# Minibinder against dihydroorotase: the tyrosine loop and its basic surroundings

The site centers on a tyrosine. It sits in a loop of the target, next to a proline and a serine, and the surface around it is crowded with lysines and arginines. A binder here has to deal with two things at once: an aromatic ring that offers a greasy contact, and a strongly positive neighborhood. The target is annotated as dihydroorotase from Flavobacteriaceae, and the sequence shown may be only one domain of it. Everything said here about structure and binding is computed; none of it has been measured.

Target sequence: MKKYLIASILTLGMLTAQAQENDLANYEIKVGDTLELNEPKSGKYKYVKFPKLNFIKKRGGIGSPSDLDGEYVVVTKVRTTKKDITKIKVKRANGRKFFNAYPSMTVHFEDALGAGEVNIK

The starting binder is a 63-residue helical minibinder.

Starting binder: PPLPPEYQREFNAQLRNVVAHTLGIEDPNFDVAAALAEADADDLRDIRTVMSDFRQYLLELAQ

Structure prediction before any mutation:
């Protein structure tokens, strides 16, 4: 009894999540929107674009992309390329610079969302 | 004050990195001056912010 109930709940949750994912894939991102950074299991973001870390470390800035996992960012600019790829600029929601150095970062929105690198909040 | 030559080279290398990062340029052979000429005011302000802080750091090392 319980294993079928648990399996039914998981299956229903997966279907609901799949429908929600499809709706989010059509989401029209805009300035002021908030995203949550979600580090992929590989530990390497592909569509959230980080600066080269060697200069950050030289300036006494300590950090890695993992330090931003779960942090909120706010969209400050939206640009759609000729291929309908949406590039967005984001700043940290807490007003601090990324790695104590960079006011903003770029996210390739559709791919980042589809890869689970960001969540819409 | 001007930067010593070795620090000027480091500044220029960092400028390329910061411009490429800020503008989302992936071409390793991009023309920095052309990219800056096309950048909007918000991107130029961000680039100036990073580079001003980095220049000050290099000046402190040179002292």
């Amino acid at each position: 009894m319980k294993k079928y109930l648990i399996a039914s709940i998981l299956t229903l949750g997966m279907l609901t999540a799949q429908a929600q994912e499809n709706d989010l894939a059509n989401y029209e991102i805009k300035v002021g929107d908030t995203l949550e950074l979600n580090e992929p299991k590989s530990g390497k973001y592909k569509y959230v674009k980080f600066p080269k870390l060697n200069f950050i470390k030289k300036r006494g800035g300590i950090g890695s992309p993992s330090d931003l996992d779960g942090e909120y960012v706010v969209v400050t600019k939206v640009r759609t390329t000729k291929k309908d790829i949406t590039k967005i600029k984001v700043k940290r929601a807490n007003g601090r610079k990324f790695f104590n150095a960079y006011p903003s970062m770029t996210v390739h929105f559709e791919d980042a969302l589809g890869a689970g690198e960001v969540n819409i909040k | 004050p001007p930067l010593p030559p070795e620090y000027q080279r480091e500044f220029n290398a960092q400028l390329r990195n910061v411009v490429a990062h800020t503008l989302g340029i992936e071409d390793p052979n991009f023309d920095v001056a052309a990219a800056l000429a096309e950048a909007d005011a918000d991107d130029l302000r961000d680039i100036r912010t990073v580079m001003s802080d980095f220049r000050q750091y290099l000046l402190e090392l040179a002292q």

The tyrosine is target Tyr102. In the starting model, binder residues Val18 and His21 on helix 1 and Val50 on helix 3 all pack against it. Around them, binder acids pair with target lysines: Glu26 with Lys49, Asp43 with Lys77 and Lys89, and Asp53 with Lys97. Each round below changes one binder residue in the template, which is the best design so far.

## Helix 3 over Tyr102, Pro103 and Lys97

The first round tests the mutation Thr49 to Met. Thr49 is on binder helix 3, where its short, polar side chain packs on target Pro103. Predicted status of Thr49 to Met: affinity improved over the template. Met49 now packs on target Lys97, while a hydrogen bond from binder Asp46 to target Ser104 disappears. The longer, more hydrophobic side chain probably offers more contact surface, which may outweigh that loss. The mutation is kept, and the template now carries Met49.

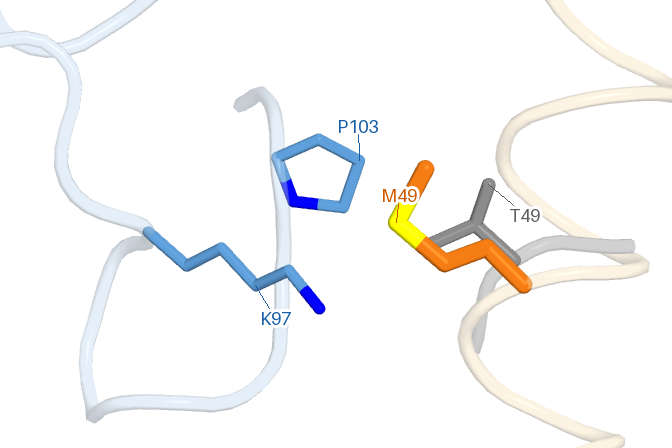
Thr49 to Met, with target residues Lys97 and Pro103; the old side chain is gray, the new one orange and the target blue. These views use one predicted model apiece and draw its polar contacts as dashes; only those that persist from model to model count as bonds in the text.

The next round tests Val50 to Phe. Val50 neighbors Met49 on helix 3, and its compact side chain packs on target Tyr102. It is binding to the target that is assessed for this variant, and the variant is predicted to bind much less strongly than the template. The model no longer places the binder with confidence, so no new contacts can be read for Phe50. The likely problem is size, as phenylalanine is much bulkier than valine. The template stays as it was.

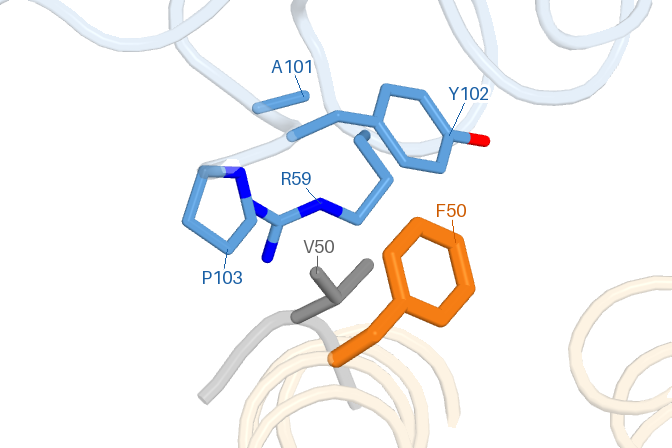
Val50 to Phe, with target residues Arg59, Ala101, Tyr102 and Pro103.

The following round tests Asp53 to Arg, further along helix 3. Asp53 forms a salt bridge with target Lys97. Binding of the binder after this mutation is predicted to be far worse than that of the template, and the model gives no dependable placement. Charge is the probable reason: arginine puts a positive group where a negative one met a lysine. The template is unchanged.

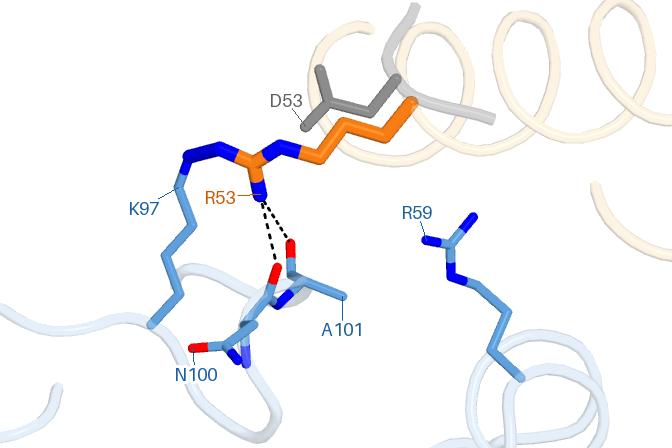
Asp53 to Arg, with target residues Arg59, Lys97, Asn100 and Ala101.

## The Phe55 contact and the end of helix 3

This round tests Gln14 to Asn on helix 1. Gln14 packs on target Phe55 and hydrogen-bonds to target Tyr102. Binding of the target by this binder after the mutation is predicted to remain comparable. Asn14 still packs on Phe55, but the hydrogen bond to Tyr102 is gone. That suggests the bond adds little here, while the contact with Phe55 survives the shorter side chain. With no clear gain, the mutation is not carried forward.

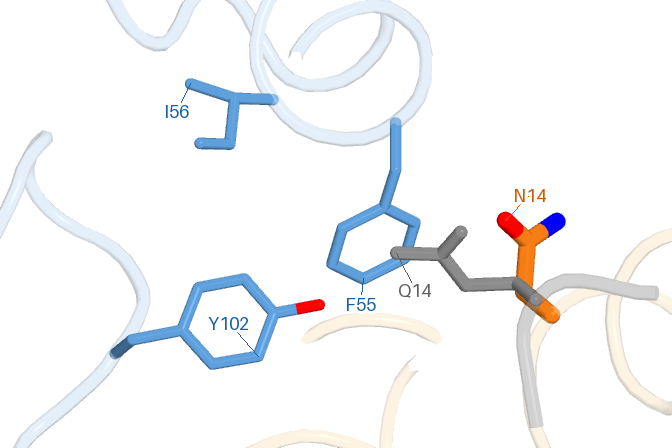
Gln14 to Asn, with target residues Phe55, Ile56 and Tyr102.

Next comes Glu60 to Met, near the far end of helix 3. Glu60 has no lasting contact with the target. Predicted status of Glu60 to Met: affinity retained from the template. Met60 makes no lasting contact either, which fits a position that seems to lie outside the working interface. The template keeps Glu60.

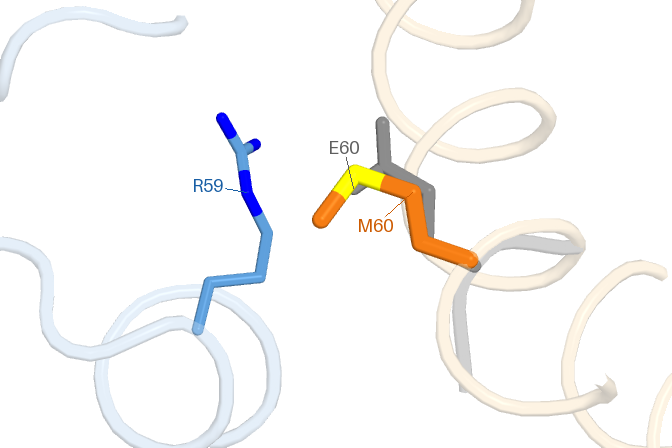
Glu60 to Met, with target residue Arg59.

## Helix 1 and helix 3 around the tyrosine

This round tests Leu23 to Tyr. Leu23 lies at the end of helix 1 and makes only marginal contact with target Arg79. It is binding to the target that is assessed, and the Tyr23 variant is predicted to bind much less strongly than the template. The binder's position can't be modelled reliably, so its new contacts are unknown. The slight contact made by leucine does not explain so large a drop. The template is retained.

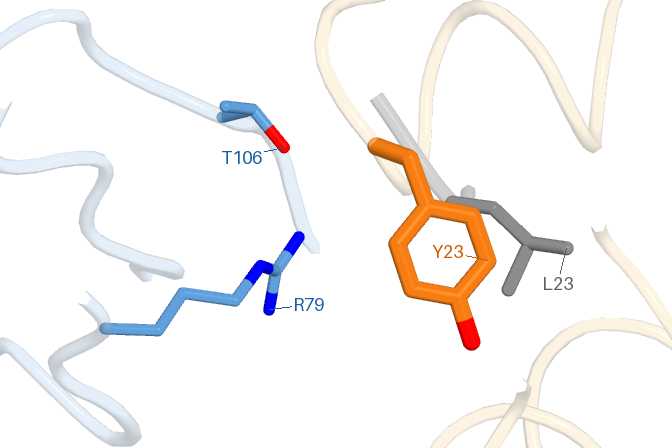
Leu23 to Tyr, with target residues Arg79 and Thr106.

The next round returns to position 50 with Val50 to Met. As before, the template's Val50 packs on target Tyr102. Binding of the binder after this mutation is predicted to be far worse than that of the template, again without a trustworthy pose. Methionine is flexible and not aromatic, yet it fares as badly as phenylalanine did. What the two share is that both are larger than valine, so limited room near Tyr102 is a reasonable inference. Val50 stays.

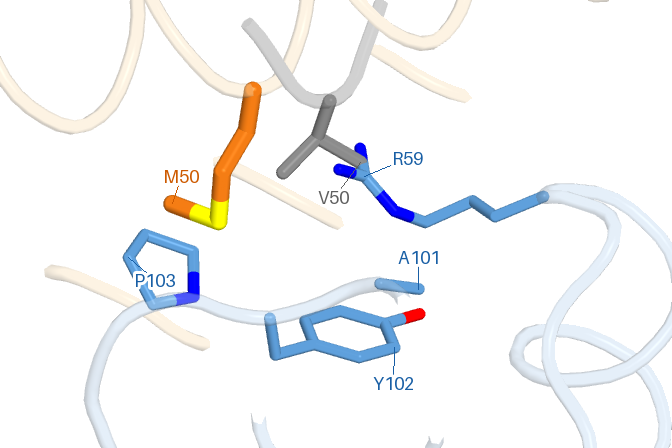
Val50 to Met, with target residues Arg59, Ala101, Tyr102 and Pro103.

Val18 to Tyr tests the helix 1 side of the same ring. Val18 also packs on target Tyr102. Binding of the target by this binder after the mutation is predicted to deteriorate sharply, and the model doesn't settle on a placement it can support. Tyrosine is far larger than valine and adds a polar hydroxyl, so poor fit is the likely cause. The template keeps Val18.

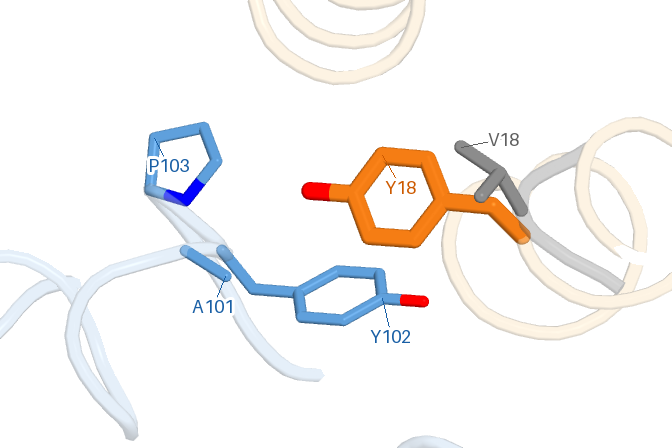
Val18 to Tyr, with the variant laid onto the earlier design's pose and target residues Ala101, Tyr102 and Pro103.

Then His21 to Val, also on helix 1. His21 is the most connected residue in this part of the binder. It packs on target Phe50, Pro51, Tyr102 and Met105, and its side chain hydrogen-bonds to the backbone of target Ser104. Predicted status of His21 to Val: affinity much diminished versus the template. No contacts can be assigned to Val21, because the pose is uncertain. Valine is smaller than histidine and has no polar group in its side chain, so it probably can't replace all that His21 does. The template is unchanged.

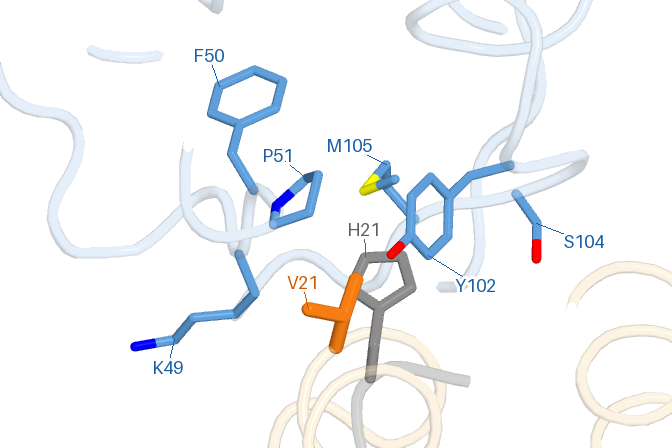
His21 to Val, with target residues Lys49, Phe50, Pro51, Tyr102, Ser104 and Met105.

## The acids of helix 3 and the Phe55 side

This round tests Asp43 to Tyr. Asp43, on helix 3, forms salt bridges with target Lys77 and Lys89. It is binding to the target that is assessed, and the Tyr43 variant is predicted to bind much less strongly than the template. Here the contacts can be read. Tyr43 packs on Lys77, Arg79 and Lys89. Elsewhere, His21 gains a hydrogen bond to the backbone of target Lys49 and the backbone of Leu23 gains one to Arg79, while the backbone of Thr22 trades Lys89 for Thr106. More contacts do not mean better predicted binding here. Losing a negative charge among basic residues is the likely cost. Asp43 remains in the template.

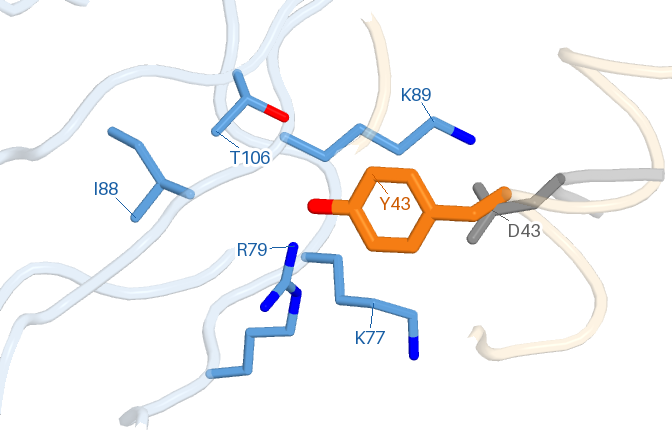
Asp43 to Tyr, with target residues Lys77, Arg79, Ile88, Lys89 and Thr106.

Position 53 comes up again with Asp53 to Pro. The template's Asp53 pairs with target Lys97. Binding of the binder after this mutation is predicted to be worse than that of the template, though the drop is smaller than with arginine. Pro53 only grazes target Arg59. Binder Asp46 picks up a salt bridge with Lys89 and a hydrogen bond to Ser104, but these do not make up the difference. Both replacements remove the negative charge that faces Lys97, which probably matters. Proline also tends to disturb a helix. The template keeps Asp53.

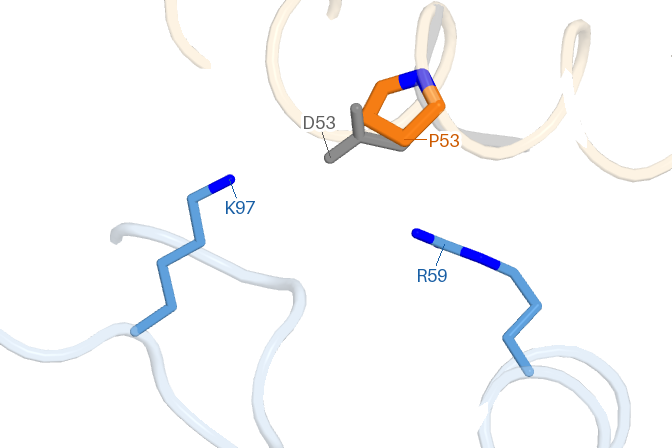
Asp53 to Pro, with target residues Arg59 and Lys97.

Gln14 to Phe revisits the residue beside target Phe55, which in the template also hydrogen-bonds to Tyr102. Binding of the target by this binder after the mutation is predicted to deteriorate greatly, and the modelled pose is too uncertain to interpret. An aromatic pair might look attractive on paper. Since the smaller asparagine was tolerated, the bulk of phenylalanine is the more likely difficulty. Gln14 stays.

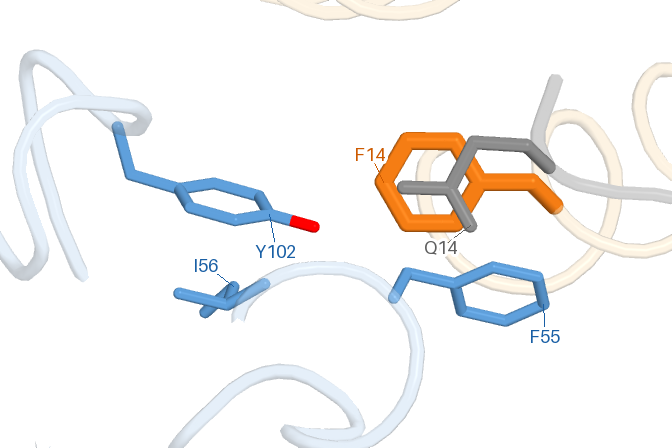
Gln14 to Phe, with target residues Phe55, Ile56 and Tyr102.

## The end of helix 1 and its loop

This round tests Leu23 to Phe, at the residue that touches target Arg79 only lightly. Predicted status of Leu23 to Phe: affinity much diminished versus the template. Phe23 makes slight contact with Arg79 and Lys87. The backbone of Thr22 shifts its hydrogen bond from Lys89 to Thr106, while Asp43 gains a salt bridge with Arg79 and Asp46 gains one with Lys89. These contacts don't account for the loss. Two aromatic replacements have now failed to match leucine in the predictions, and the template keeps Leu23.

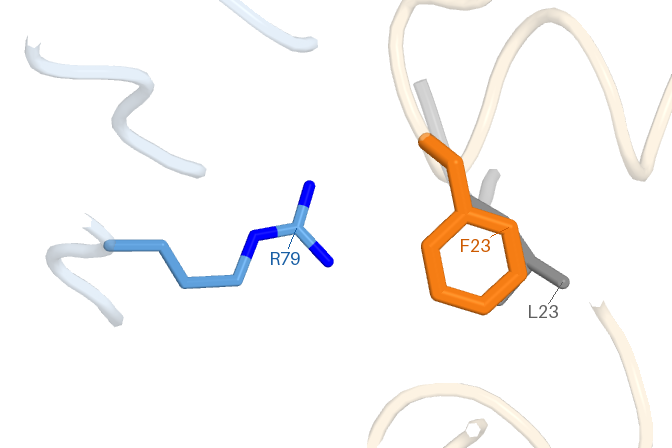
Leu23 to Phe, with target residue Arg79.

Next is Glu26 to Asp, in the loop after helix 1. Glu26 forms a salt bridge with target Lys49. It is binding to the target that is assessed, and the Asp26 variant is predicted to bind much less strongly than the template. Asp26 has no stable contact with the target. The charge is the same but the side chain is shorter, so reach is the probable reason. Glu26 is retained.

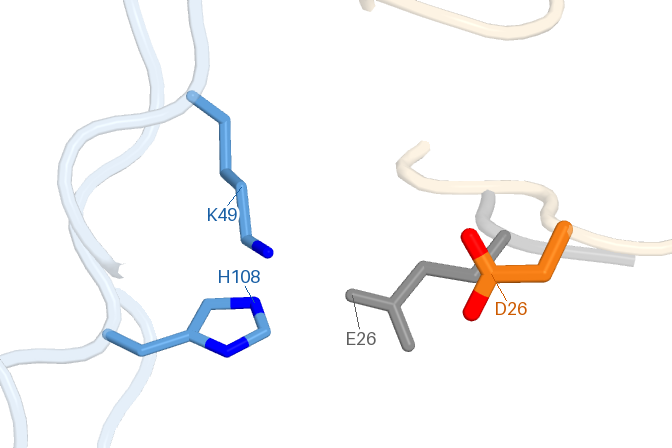
Glu26 to Asp, with target residues Lys49 and His108.

Asp46 to Asn tests another acid on helix 3. In the template, Asp46 packs on target Pro103. Binding of the binder after this mutation is predicted to be far worse than that of the template. Asn46 still packs on Pro103, so the listed contacts do not explain the result. The two side chains are close in size, which leaves the lost negative charge, on a basic surface, as the plausible reason. The template keeps Asp46.

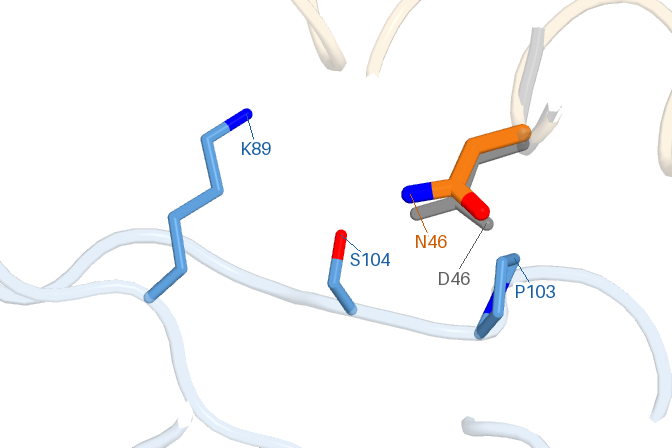
Asp46 to Asn, with target residues Lys89, Pro103 and Ser104.

The following round tests Gly24 to Asp, just past the end of helix 1. Gly24 has no side chain to offer, and its backbone hydrogen-bonds to target Lys87. Binding of the target by this binder after the mutation is predicted to improve greatly. Asp24 forms a salt bridge with Lys87, hydrogen-bonds to target His108, and packs on Lys87, Thr106 and His108. Asp46 also regains its hydrogen bond to Ser104. A new negative charge beside a lysine is the likely main benefit. The mutation is kept, and the template now carries both Met49 and Asp24.

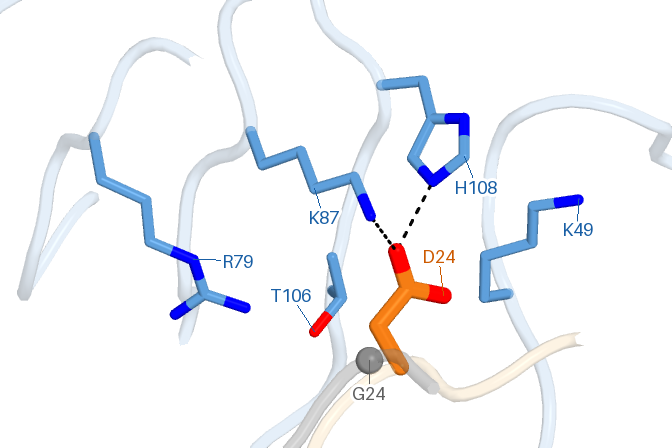
Gly24 to Asp, with target residues Lys49, Arg79, Lys87, Thr106 and His108.

His21 to Phe is tested in this updated template. His21 packs on target Phe50, Pro51, Tyr102 and Met105, with its side chain hydrogen-bonded to the backbone of Ser104. Predicted status of His21 to Phe: affinity retained from the template. Phe21 keeps all four packing contacts and loses the hydrogen bond. An aromatic ring of suitable size therefore seems to matter more than that bond, although the valine variant was judged in an earlier template. The template keeps His21.

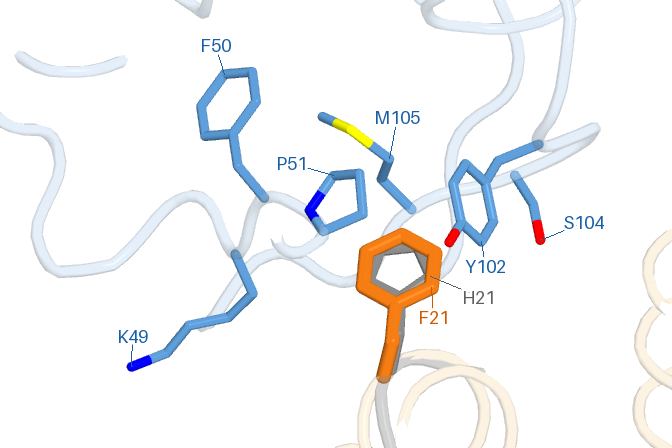
His21 to Phe, with target residues Lys49, Phe50, Pro51, Tyr102, Ser104 and Met105.

Thr22 to Ile tests the neighboring residue on helix 1. The backbone of Thr22 hydrogen-bonds to target Lys89. It is binding to the target that is assessed, and the Ile22 variant is predicted to bind less strongly than the template. The backbone bond is still there, and Ile22 adds packing on Tyr102. The contacts therefore don't explain the loss, and extra hydrophobic contact with the tyrosine is not enough by itself. Thr22 stays.

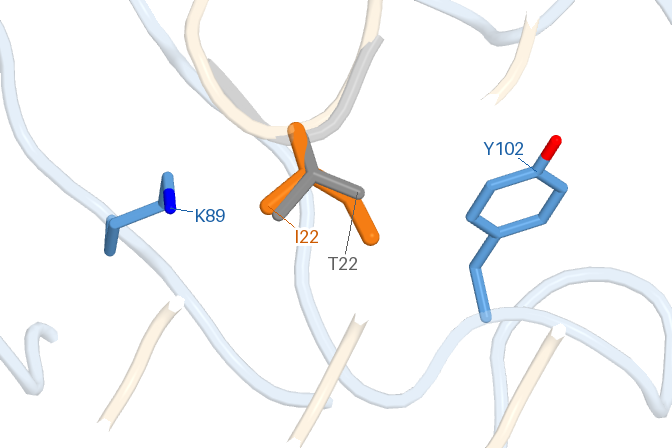
Thr22 to Ile, with target residues Lys89 and Tyr102.

## What this target wants from a binder

The best design overall is the template with Thr49 to Met and Gly24 to Asp, and it is predicted to bind far more strongly than the starting binder.

Final binder: PPLPPEYQREFNAQLRNVVAHTLDIEDPNFDVAAALAEADADDLRDIRMVMSDFRQYLLELAQ

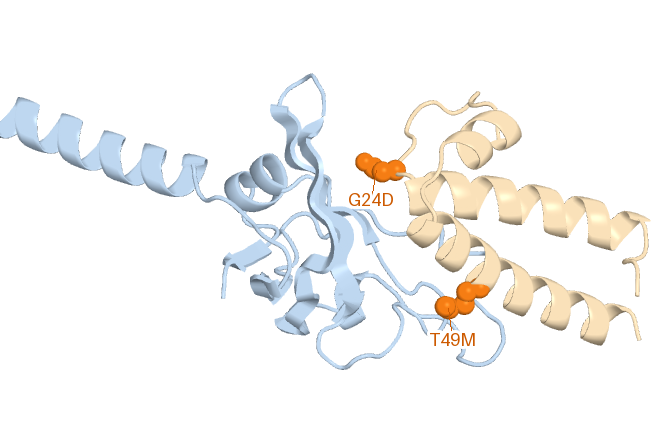
The whole final complex, with the target in pale blue, the binder in pale orange and the side chains that differ from the start as orange spheres.

The predictions favor a binder that surrounds Tyr102 with side chains of the right size and meets the nearby lysines with acids. At positions 18 and 50, valine is preferred over every larger residue tried. Position 21 favors an aromatic ring, histidine or phenylalanine, that can reach Phe50, Pro51, Tyr102 and Met105. Position 14 accepts glutamine or asparagine against Phe55, but not phenylalanine. Position 49 gains from methionine, whose contacts shift between Lys97 and Pro103 from one model to another, so the exact source of that gain is unsure.

Acids carry the rest. The predictions favor aspartate at 24 for Lys87 and His108, at 43 for Lys77 and Lys89, and at 53 for Lys97. Position 46 also favors aspartate over asparagine, though its contacts explain this less clearly. At position 26 length matters as well as charge, since glutamate reaches Lys49 and aspartate does not.

What to avoid follows from this: positive or neutral replacements at the acids facing lysines, and extra bulk beside Tyr102 or Phe55. Leu23 and Thr22 are best left alone, even though the contacts don't show why. Position 60 looks free to vary, at least between glutamate and methionine. Finally, a longer list of contacts is not a reliable guide, as Tyr43, Phe23 and Ile22 all gain some and are still predicted to bind less well.